Shaping a nanobody against a Bacteroidota carrier domain

The target was a carrier domain-containing protein from Bacteroidota, possibly just one domain of it.

Target sequence: MQHRKRIAIYRALRKLGVPRDEITLASKFNKDLHFDEKDWICLLFLVESRLNISIDDAEIHPSDSIRDFVQLIEMGSQQKSFKS

Its site centered on a helix presenting the hydrophobic Ile41, Leu44, Phe45 and Leu46. Charged residues ringed this patch: Lys15, Glu37, Lys38, Glu48 and Arg50, with Asp56 and Asp57 just beyond the helix. The binder was a 125-residue nanobody, numbered sequentially along its chain.

Starting binder: QVQLQESGGGLVQAGGSLRLSCAASGGTSSIVIMGWFRQAPGKEREFVAASLVFVDDTYYADSVRGRFTISRDNAKNTVYLEMNSLKPEDTAVYYCAAQTTSSRTYRGEERFNFWGQGTQVTVSS

Here is the predicted structure of the unmutated complex.
């Protein structure tokens, strides 16, 4: 299950034109991958569609890293609501 | 503001075909995704198909894959849904929808911030 989620994220990034060697857990969407608003909208849609999930925009930001995004997708939104 | 107008709905026998159109006007340069949703009476609105404007890619719900084709004419700011091999369960109001760069924080389909008024498709058995 988690392997499938990481593949979906990887493929979405490749579809958006991110070079293979820039896809690392430490890469930040805005600073390292230079995502603009259109890239961000497309990324969320591609991942939601491939995995049939809903991503809450309030729980992830383009200043975050691929690691943060993977953790969000693998843990689900209910676990994030417990960060009180 | 982005405005979406659907056309091409109607009554068709099972096994038949229809082509829906959705013309976009207004701030169309802000559109990132255009798509189709549908809602049958008493059911929740469901995703049908989408076309990404800046990435040459399309997505389909499993229930329509292989039967429906989404396409775009960028010169006309128009998206099409070619529906083939129609079944009675395809009966619904079909809505054109768009995600724009002005979209606010939302979940899933709520990211579609502009919607057409809908066009009825009725498939008789």
């Amino acid at each position: 299950m988690q392997h499938r989620k990481r593949i979906a994220i990887y493929r979405a990034l490749r579809k958006l034109g991110v070079p293979r060697d820039e896809i690392t857990l430490a890469s930040k969407f805005n600073k390292d991958l230079h995502f603009d608003e259109k890239d961000w909208i497309c990324l969320l849609f591609l991942v939601e569609s491939r995995l049939n999930i809903s991503i809450d925009d309030a729980e992830i930001h383009p200043s975050d890293s691929i690691r943060d995004f993977v953790q969000l997708i693998e843990m689900g939104s209910q676990q994030k609501s417990f960060k009180s | 503001q982005v405005q979406l107008q659907e056309s091409g709905g109607g009554l068709v026998q099972a096994g038949g075909s229809l082509r829906l159109s959705c013309a976009a006007s207004g701030g169309t340069s802000s559109i990132v995704i255009m798509g189709w949703f549908r809602q049958a009476p008493g059911k929740e609105r469901e995703f049908v198909a989408a076309s990404l404007v800046f990435v040459d890619d399309t997505y389909y719900a499993d229930s329509v894959r292989g039967r429906f084709t989404i396409s775009r004419d960028n010169a006309k700011n128009t998206v099409y849904l070619e529906m083939n091999s129609l079944k009675p369960e395809d009966t619904a109001v079909y809505y054109c929808a768009a995600q724009t760069t002005s979209s606010r924080t939302y979940r899933g389909e709520e990211r579609f911030n502009f919607w057409g008024q809908g066009t009825q498709v009725t498939v008789s058995s």

Each step made one or two replacements in the running best binder. Every structure and outcome here came from a prediction, not a lab measurement.

Val55 to Thr in CDR2, with Arg111 to Lys in CDR3, likely disfavored complex formation. Val55 had rested against the target's Lys15, which threonine only grazed. Arg111 had lain on the target's Leu44 and formed salt bridges with its Glu48 and Asp57. Lysine kept only the Glu48 bridge, and the pose shifted. Arginine's broad charged head may be better at spanning two acids, though either replacement could have been responsible.

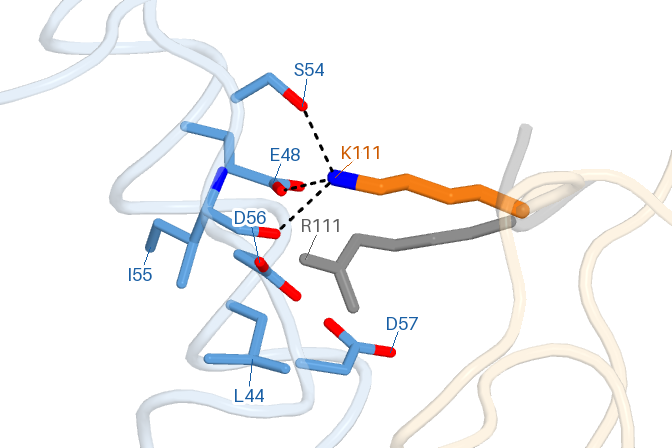
Arg111 to Lys near the target's Leu44, Glu48 and Asp57, with the old side chain gray, the new one orange and target residues blue. These views use one predicted model apiece and draw its polar contacts as dashes; some don't hold up in repeat predictions, and the text doesn't count them.

Ile33 to Ala in CDR1, with Tyr106 to Ile in CDR3, was likely a large setback. The prediction could not place the binder reliably. Ile33 had covered the target's Ile41 and Phe45, while Tyr106 had only skimmed the surface, making the lost bulk at 33 the more plausible suspect.

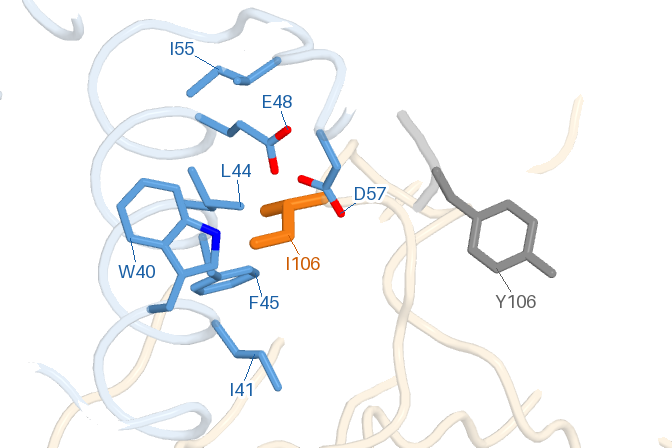
Tyr106 to Ile, laid onto the earlier design's pose, near the target's Ile55 and Asp57.

With Ile33 to Leu and Thr101 to Arg in CDR3, the binder was predicted to hold the target far less firmly. Again no trustworthy pose emerged. Leucine is as hydrophobic as isoleucine but branches differently, and arginine is much longer than the threonine that had sat against the target's Glu37. Either could have spoiled the fit.

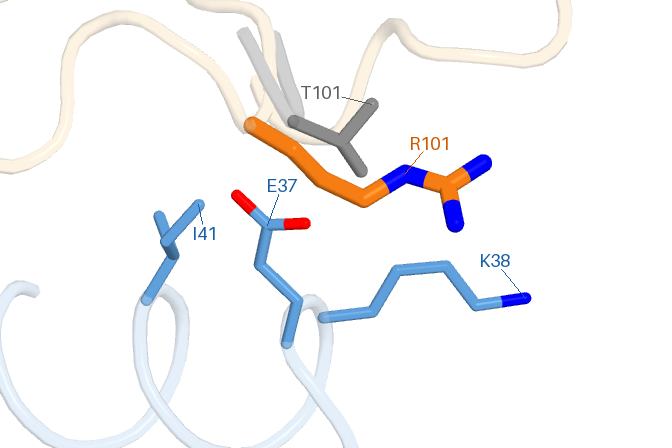
Thr101 to Arg, with the target's Glu37, Lys38 and Ile41.

Tyr106 to His likely left complex formation unaffected. Both rings merely brushed the target's Asp57, suggesting this side chain contributed little. The starting design remained the running best.

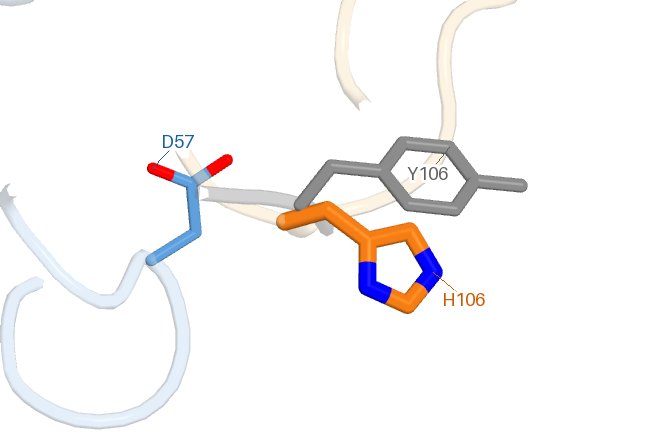
Tyr106 to His beside the target's Asp57.

Tyr59 to Ala in CDR2, with Glu109 to Gln in CDR3, was likely an improvement. Tyr59 had reached the target's Phe45, Leu46, Ser49 and Arg50, whereas alanine touched only Phe45. Glu109, however, had made no lasting contact, and glutamine settled against the target's Phe82 and hydrogen-bonded to its backbone. A neutral amide can donate hydrogen bonds that a carboxylate cannot, which may have outweighed the lost ring. Both replacements were carried forward.

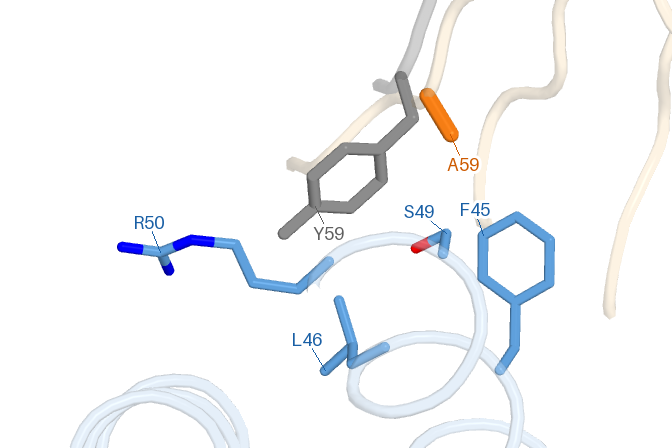
Tyr59 to Ala, with the target's Phe45, Leu46, Ser49 and Arg50.

With Thr105 to Gly in CDR3, the binder was predicted to hold the target more firmly. Threonine had leaned on the target's Asp57, while glycine hydrogen-bonded to it through the backbone. The binder's Tyr106 lost its own backbone bond there, but its Arg104 gained a salt bridge with the target's Glu37. Removing the side chain probably let the loop settle closer. Gly105 joined the running best.

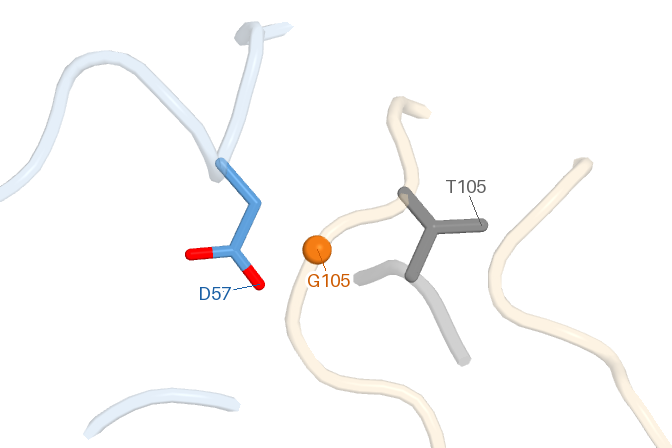
Thr105 to Gly beside the target's Asp57.

Asp57 to Tyr in CDR2, with Ala59 to Tyr, likely favored complex formation. The binder's Asp57 had formed a salt bridge with the target's Arg50. Tyrosine gave that up to lie across the target's Phe45, Leu46 and Ser49, hydrogen-bonding to the serine. The restored Tyr59 met the target's Phe45 and Phe82 and bonded to the Ser49 backbone. Tyrosines seemed suited to this hydrophobic patch with a polar edge, though their shares of the gain were not separated. Both were kept.

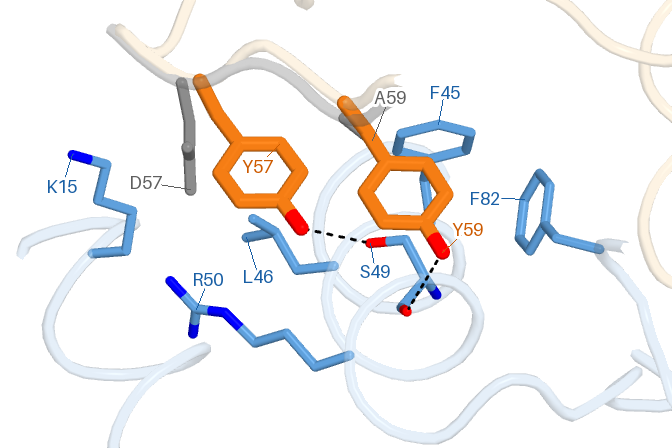
Asp57 to Tyr and Ala59 to Tyr, with the target's Phe45, Leu46, Ser49, Arg50 and Phe82.

Tyr59 to Ile was likely a setback. Isoleucine still touched the target's Phe45 and Ser49, but it lost Phe82 and had no hydroxyl for the backbone hydrogen bond. Alanine had been tolerated here earlier, so tyrosine's value may have depended on its new neighbor, the binder's Tyr57.

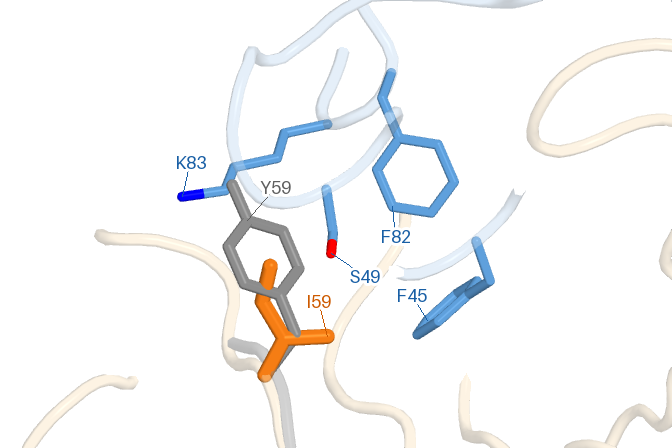
Tyr59 to Ile, with the target's Phe45, Ser49, Phe82 and Lys83.

With Asp56 to Glu in CDR2 and Thr100 to Trp in CDR3, the binder was predicted to hold the target less firmly. Locally, little changed: position 56 kept its backbone bond to the target's Lys15, and position 100 still only grazed the target's Ile41. But the binder's Arg104 lost the target's Glu37 and Trp40, so the bulky tryptophan may have disturbed the loop.

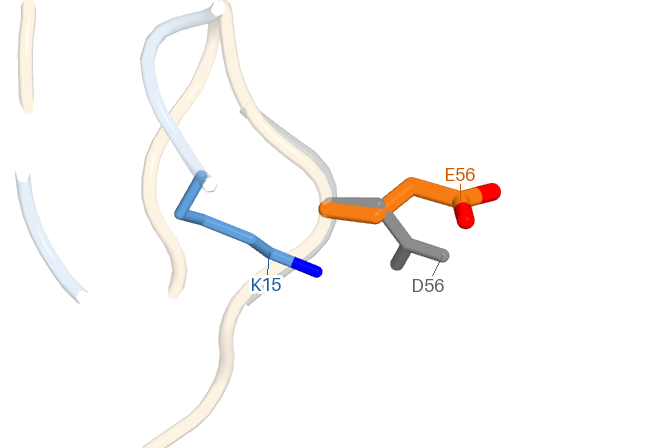
Asp56 to Glu beside the target's Lys15.

Thr100 to Leu, with Arg104 to Gly in CDR3, likely disfavored complex formation. Leucine stayed as peripheral as threonine. Arg104 had stretched along the target's Trp40 and Ile41 and bridged its Glu37 and Asp57, and glycine kept none of this. The binder's Gly105, Arg107 and Gly108 also lost polar contacts, suggesting that the arginine had helped anchor the loop.

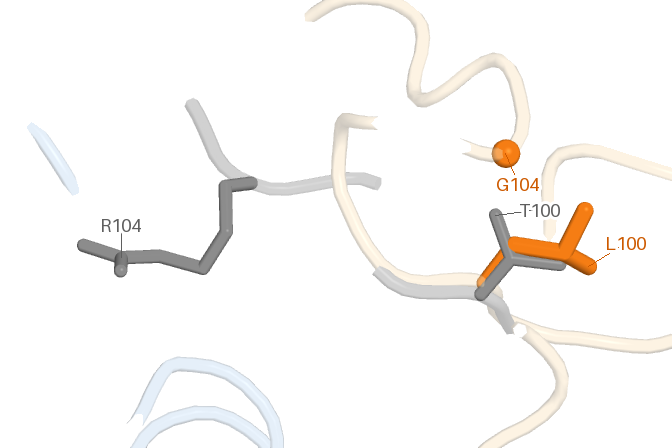
Arg104 to Gly and Thr100 to Leu, with the old binder laid onto the new pose.

Thr101 to Arg, with Arg111 to Tyr, was likely a large setback. Position 101 still touched the target's Glu37 and Lys38, with no new salt bridge. Tyr111 hydrogen-bonded to the target's Glu48 and Ser54 but could not reproduce the charge pairing with Glu48, and it left Leu44. The pose shifted, and the binder's Arg104 lost the target's Glu37. Both positions had now been changed in two unfavorable pairs, but neither alone.

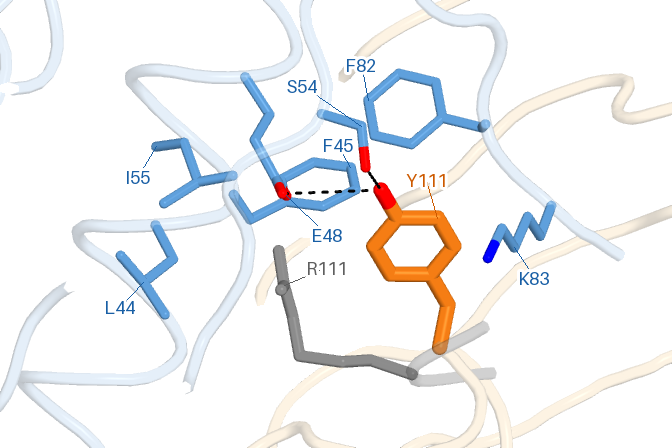
Arg111 to Tyr, with the target's Leu44, Glu48, Ser54, Ile55 and Phe82.

With Arg107 to Gln in CDR3, the binder was predicted to hold the target about as firmly. Glutamine stayed against the target's Ser54 and Asp56 but gave up the salt bridge to Asp56. That bridge appeared dispensable, perhaps offset by new contacts elsewhere. The running best kept Arg107.

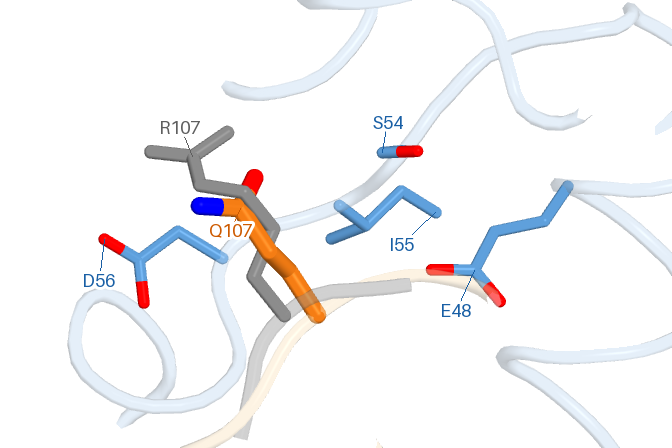
Arg107 to Gln, with the target's Glu48, Ser54, Ile55 and Asp56.

Val32 to Gly in CDR1, with Gly105 to Leu, likely disfavored complex formation strongly. Val32 had nestled against the target's Lys38 and Ile41, and glycine left them largely uncovered. Leu105 lost the backbone bond to the target's Asp57, and the binder's Arg104 came away from that acid too. This fit a preference for glycine at 105, although the gap at 32 may also have mattered.

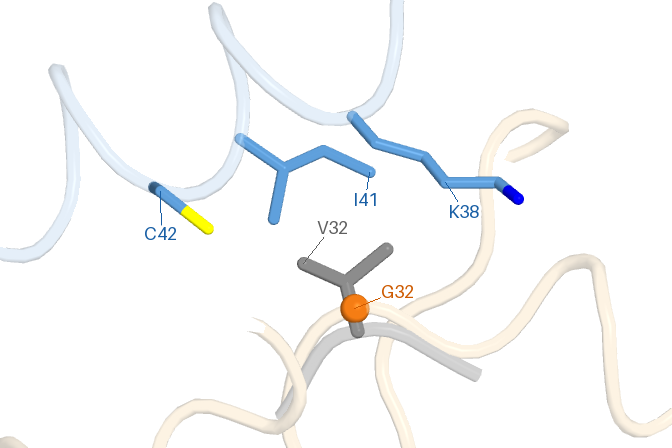
Val32 to Gly, with the target's Lys38, Ile41 and Cys42.

Ile33 to Trp, with Ser103 to Ala in CDR3, was likely a large setback. Tryptophan kept the target's Phe45 but lost Ile41, and alanine gave up the serine's faint contacts. The binder's Arg104 slipped off the target's Trp40, Ile41 and Asp57. Smaller, reshaped and larger side chains at 33 had all fared badly, hinting at a snug fit, though each came with a second replacement.

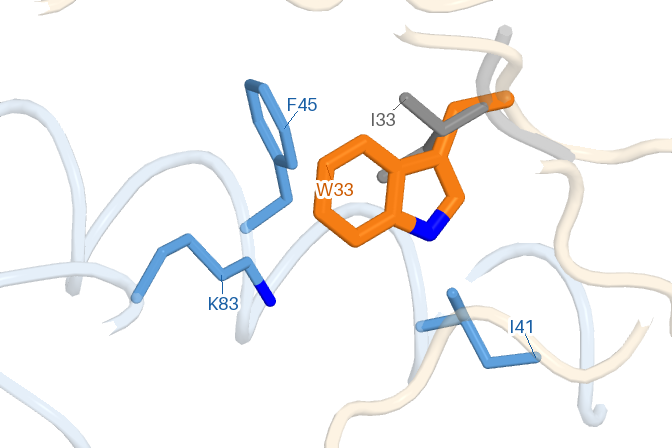
Ile33 to Trp, with the target's Ile41, Phe45 and Lys83.

With Tyr57 to Leu and Arg107 to Ser, the binder was predicted to hold the target less firmly. Leucine touched the target's Lys15 instead of Phe45, Leu46 and Ser49, and serine made only glancing contact around the target's Asp56. Since losing the charge at 107 had been tolerated, the missing tyrosine was the likelier cause, but serine's shortness may have contributed.

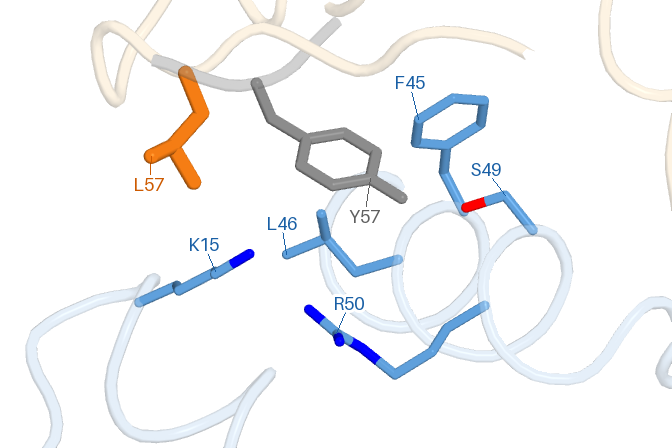
Tyr57 to Leu, with the target's Lys15, Phe45, Leu46, Ser49 and Arg50.

Val32 to Gln likely left complex formation unaffected. Glutamine met the target's Lys38 and Ile41 just as valine had, suggesting that covering them mattered more than being strictly hydrophobic. Val32 stayed.

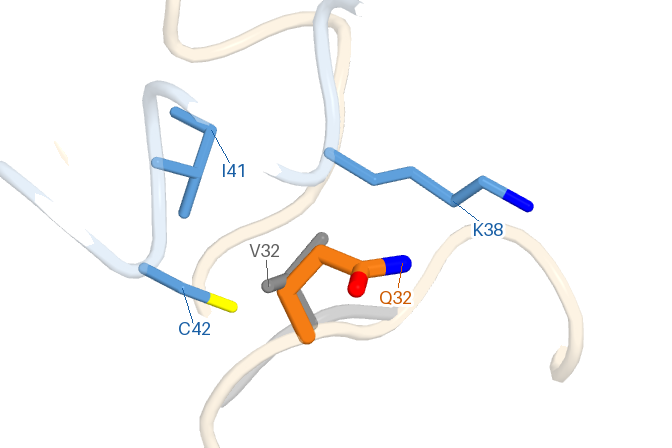
Val32 to Gln, with the target's Lys38, Ile41 and Cys42.

Thr100 to Ser was likely a wash. Both small side chains hardly reached the target's Ile41, so dropping a methyl group had little to disturb. The running best was unchanged.

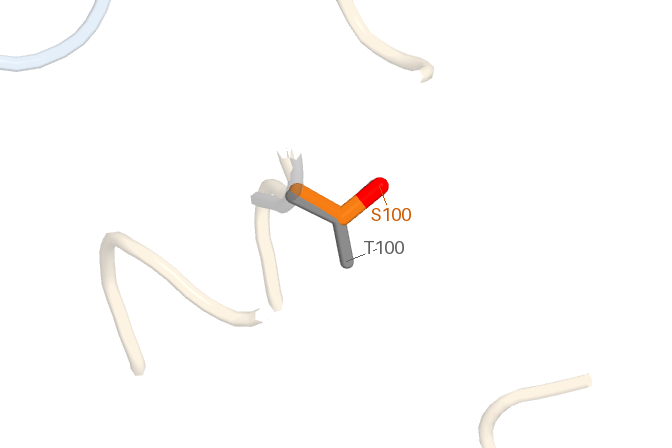
Thr100 to Ser in the binder.

The overall best was the design from the seventh step, predicted to bind far better than the start, with a confidently modelled interface. It differed by Asp57 to Tyr, Thr105 to Gly and Glu109 to Gln, position 59 having returned to tyrosine.

Final binder: QVQLQESGGGLVQAGGSLRLSCAASGGTSSIVIMGWFRQAPGKEREFVAASLVFVDYTYYADSVRGRFTISRDNAKNTVYLEMNSLKPEDTAVYYCAAQTTSSRGYRGQERFNFWGQGTQVTVSS

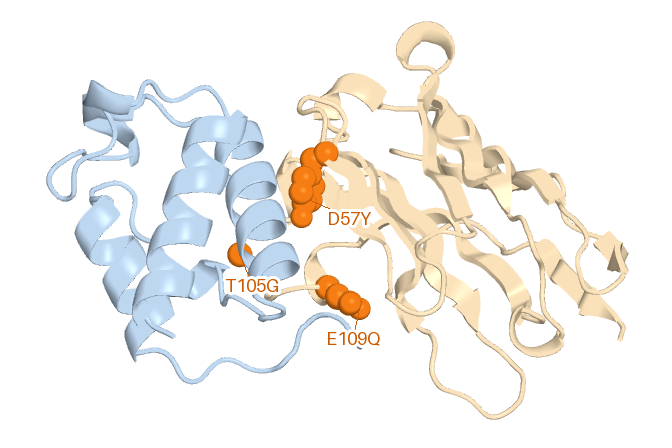
The final complex, with the target pale blue, the binder pale orange and the side chains that differ from the start as orange spheres.

The predictions favored a binder that covered the target's Ile41, Phe45 and Leu46 with well-fitted hydrophobic side chains, notably Ile33 and Leu52. Beside these, they favored tyrosines at binder positions 57 and 59, with rings on the target's Phe45 and hydroxyls bonded to its Ser49. Along the acidic flank, the preferred CDR3 had Arg104 between the target's Glu37 and Asp57, Gly105 offering its backbone to that Asp57, and Arg111 paired with the target's Glu48. Its neutral Gln109 reached the target's Phe82.

The binder tolerated glutamine at 32 or 107, serine at 100 and histidine at 106. The predictions argued against swapping Tyr59 for isoleucine once Tyr57 was present. With less certainty, because the replacements came in pairs, they also argued against changing Ile33, Tyr57, Arg104 or Arg111, stripping the side chain from 32, or adding bulk at 100, 101 or 105.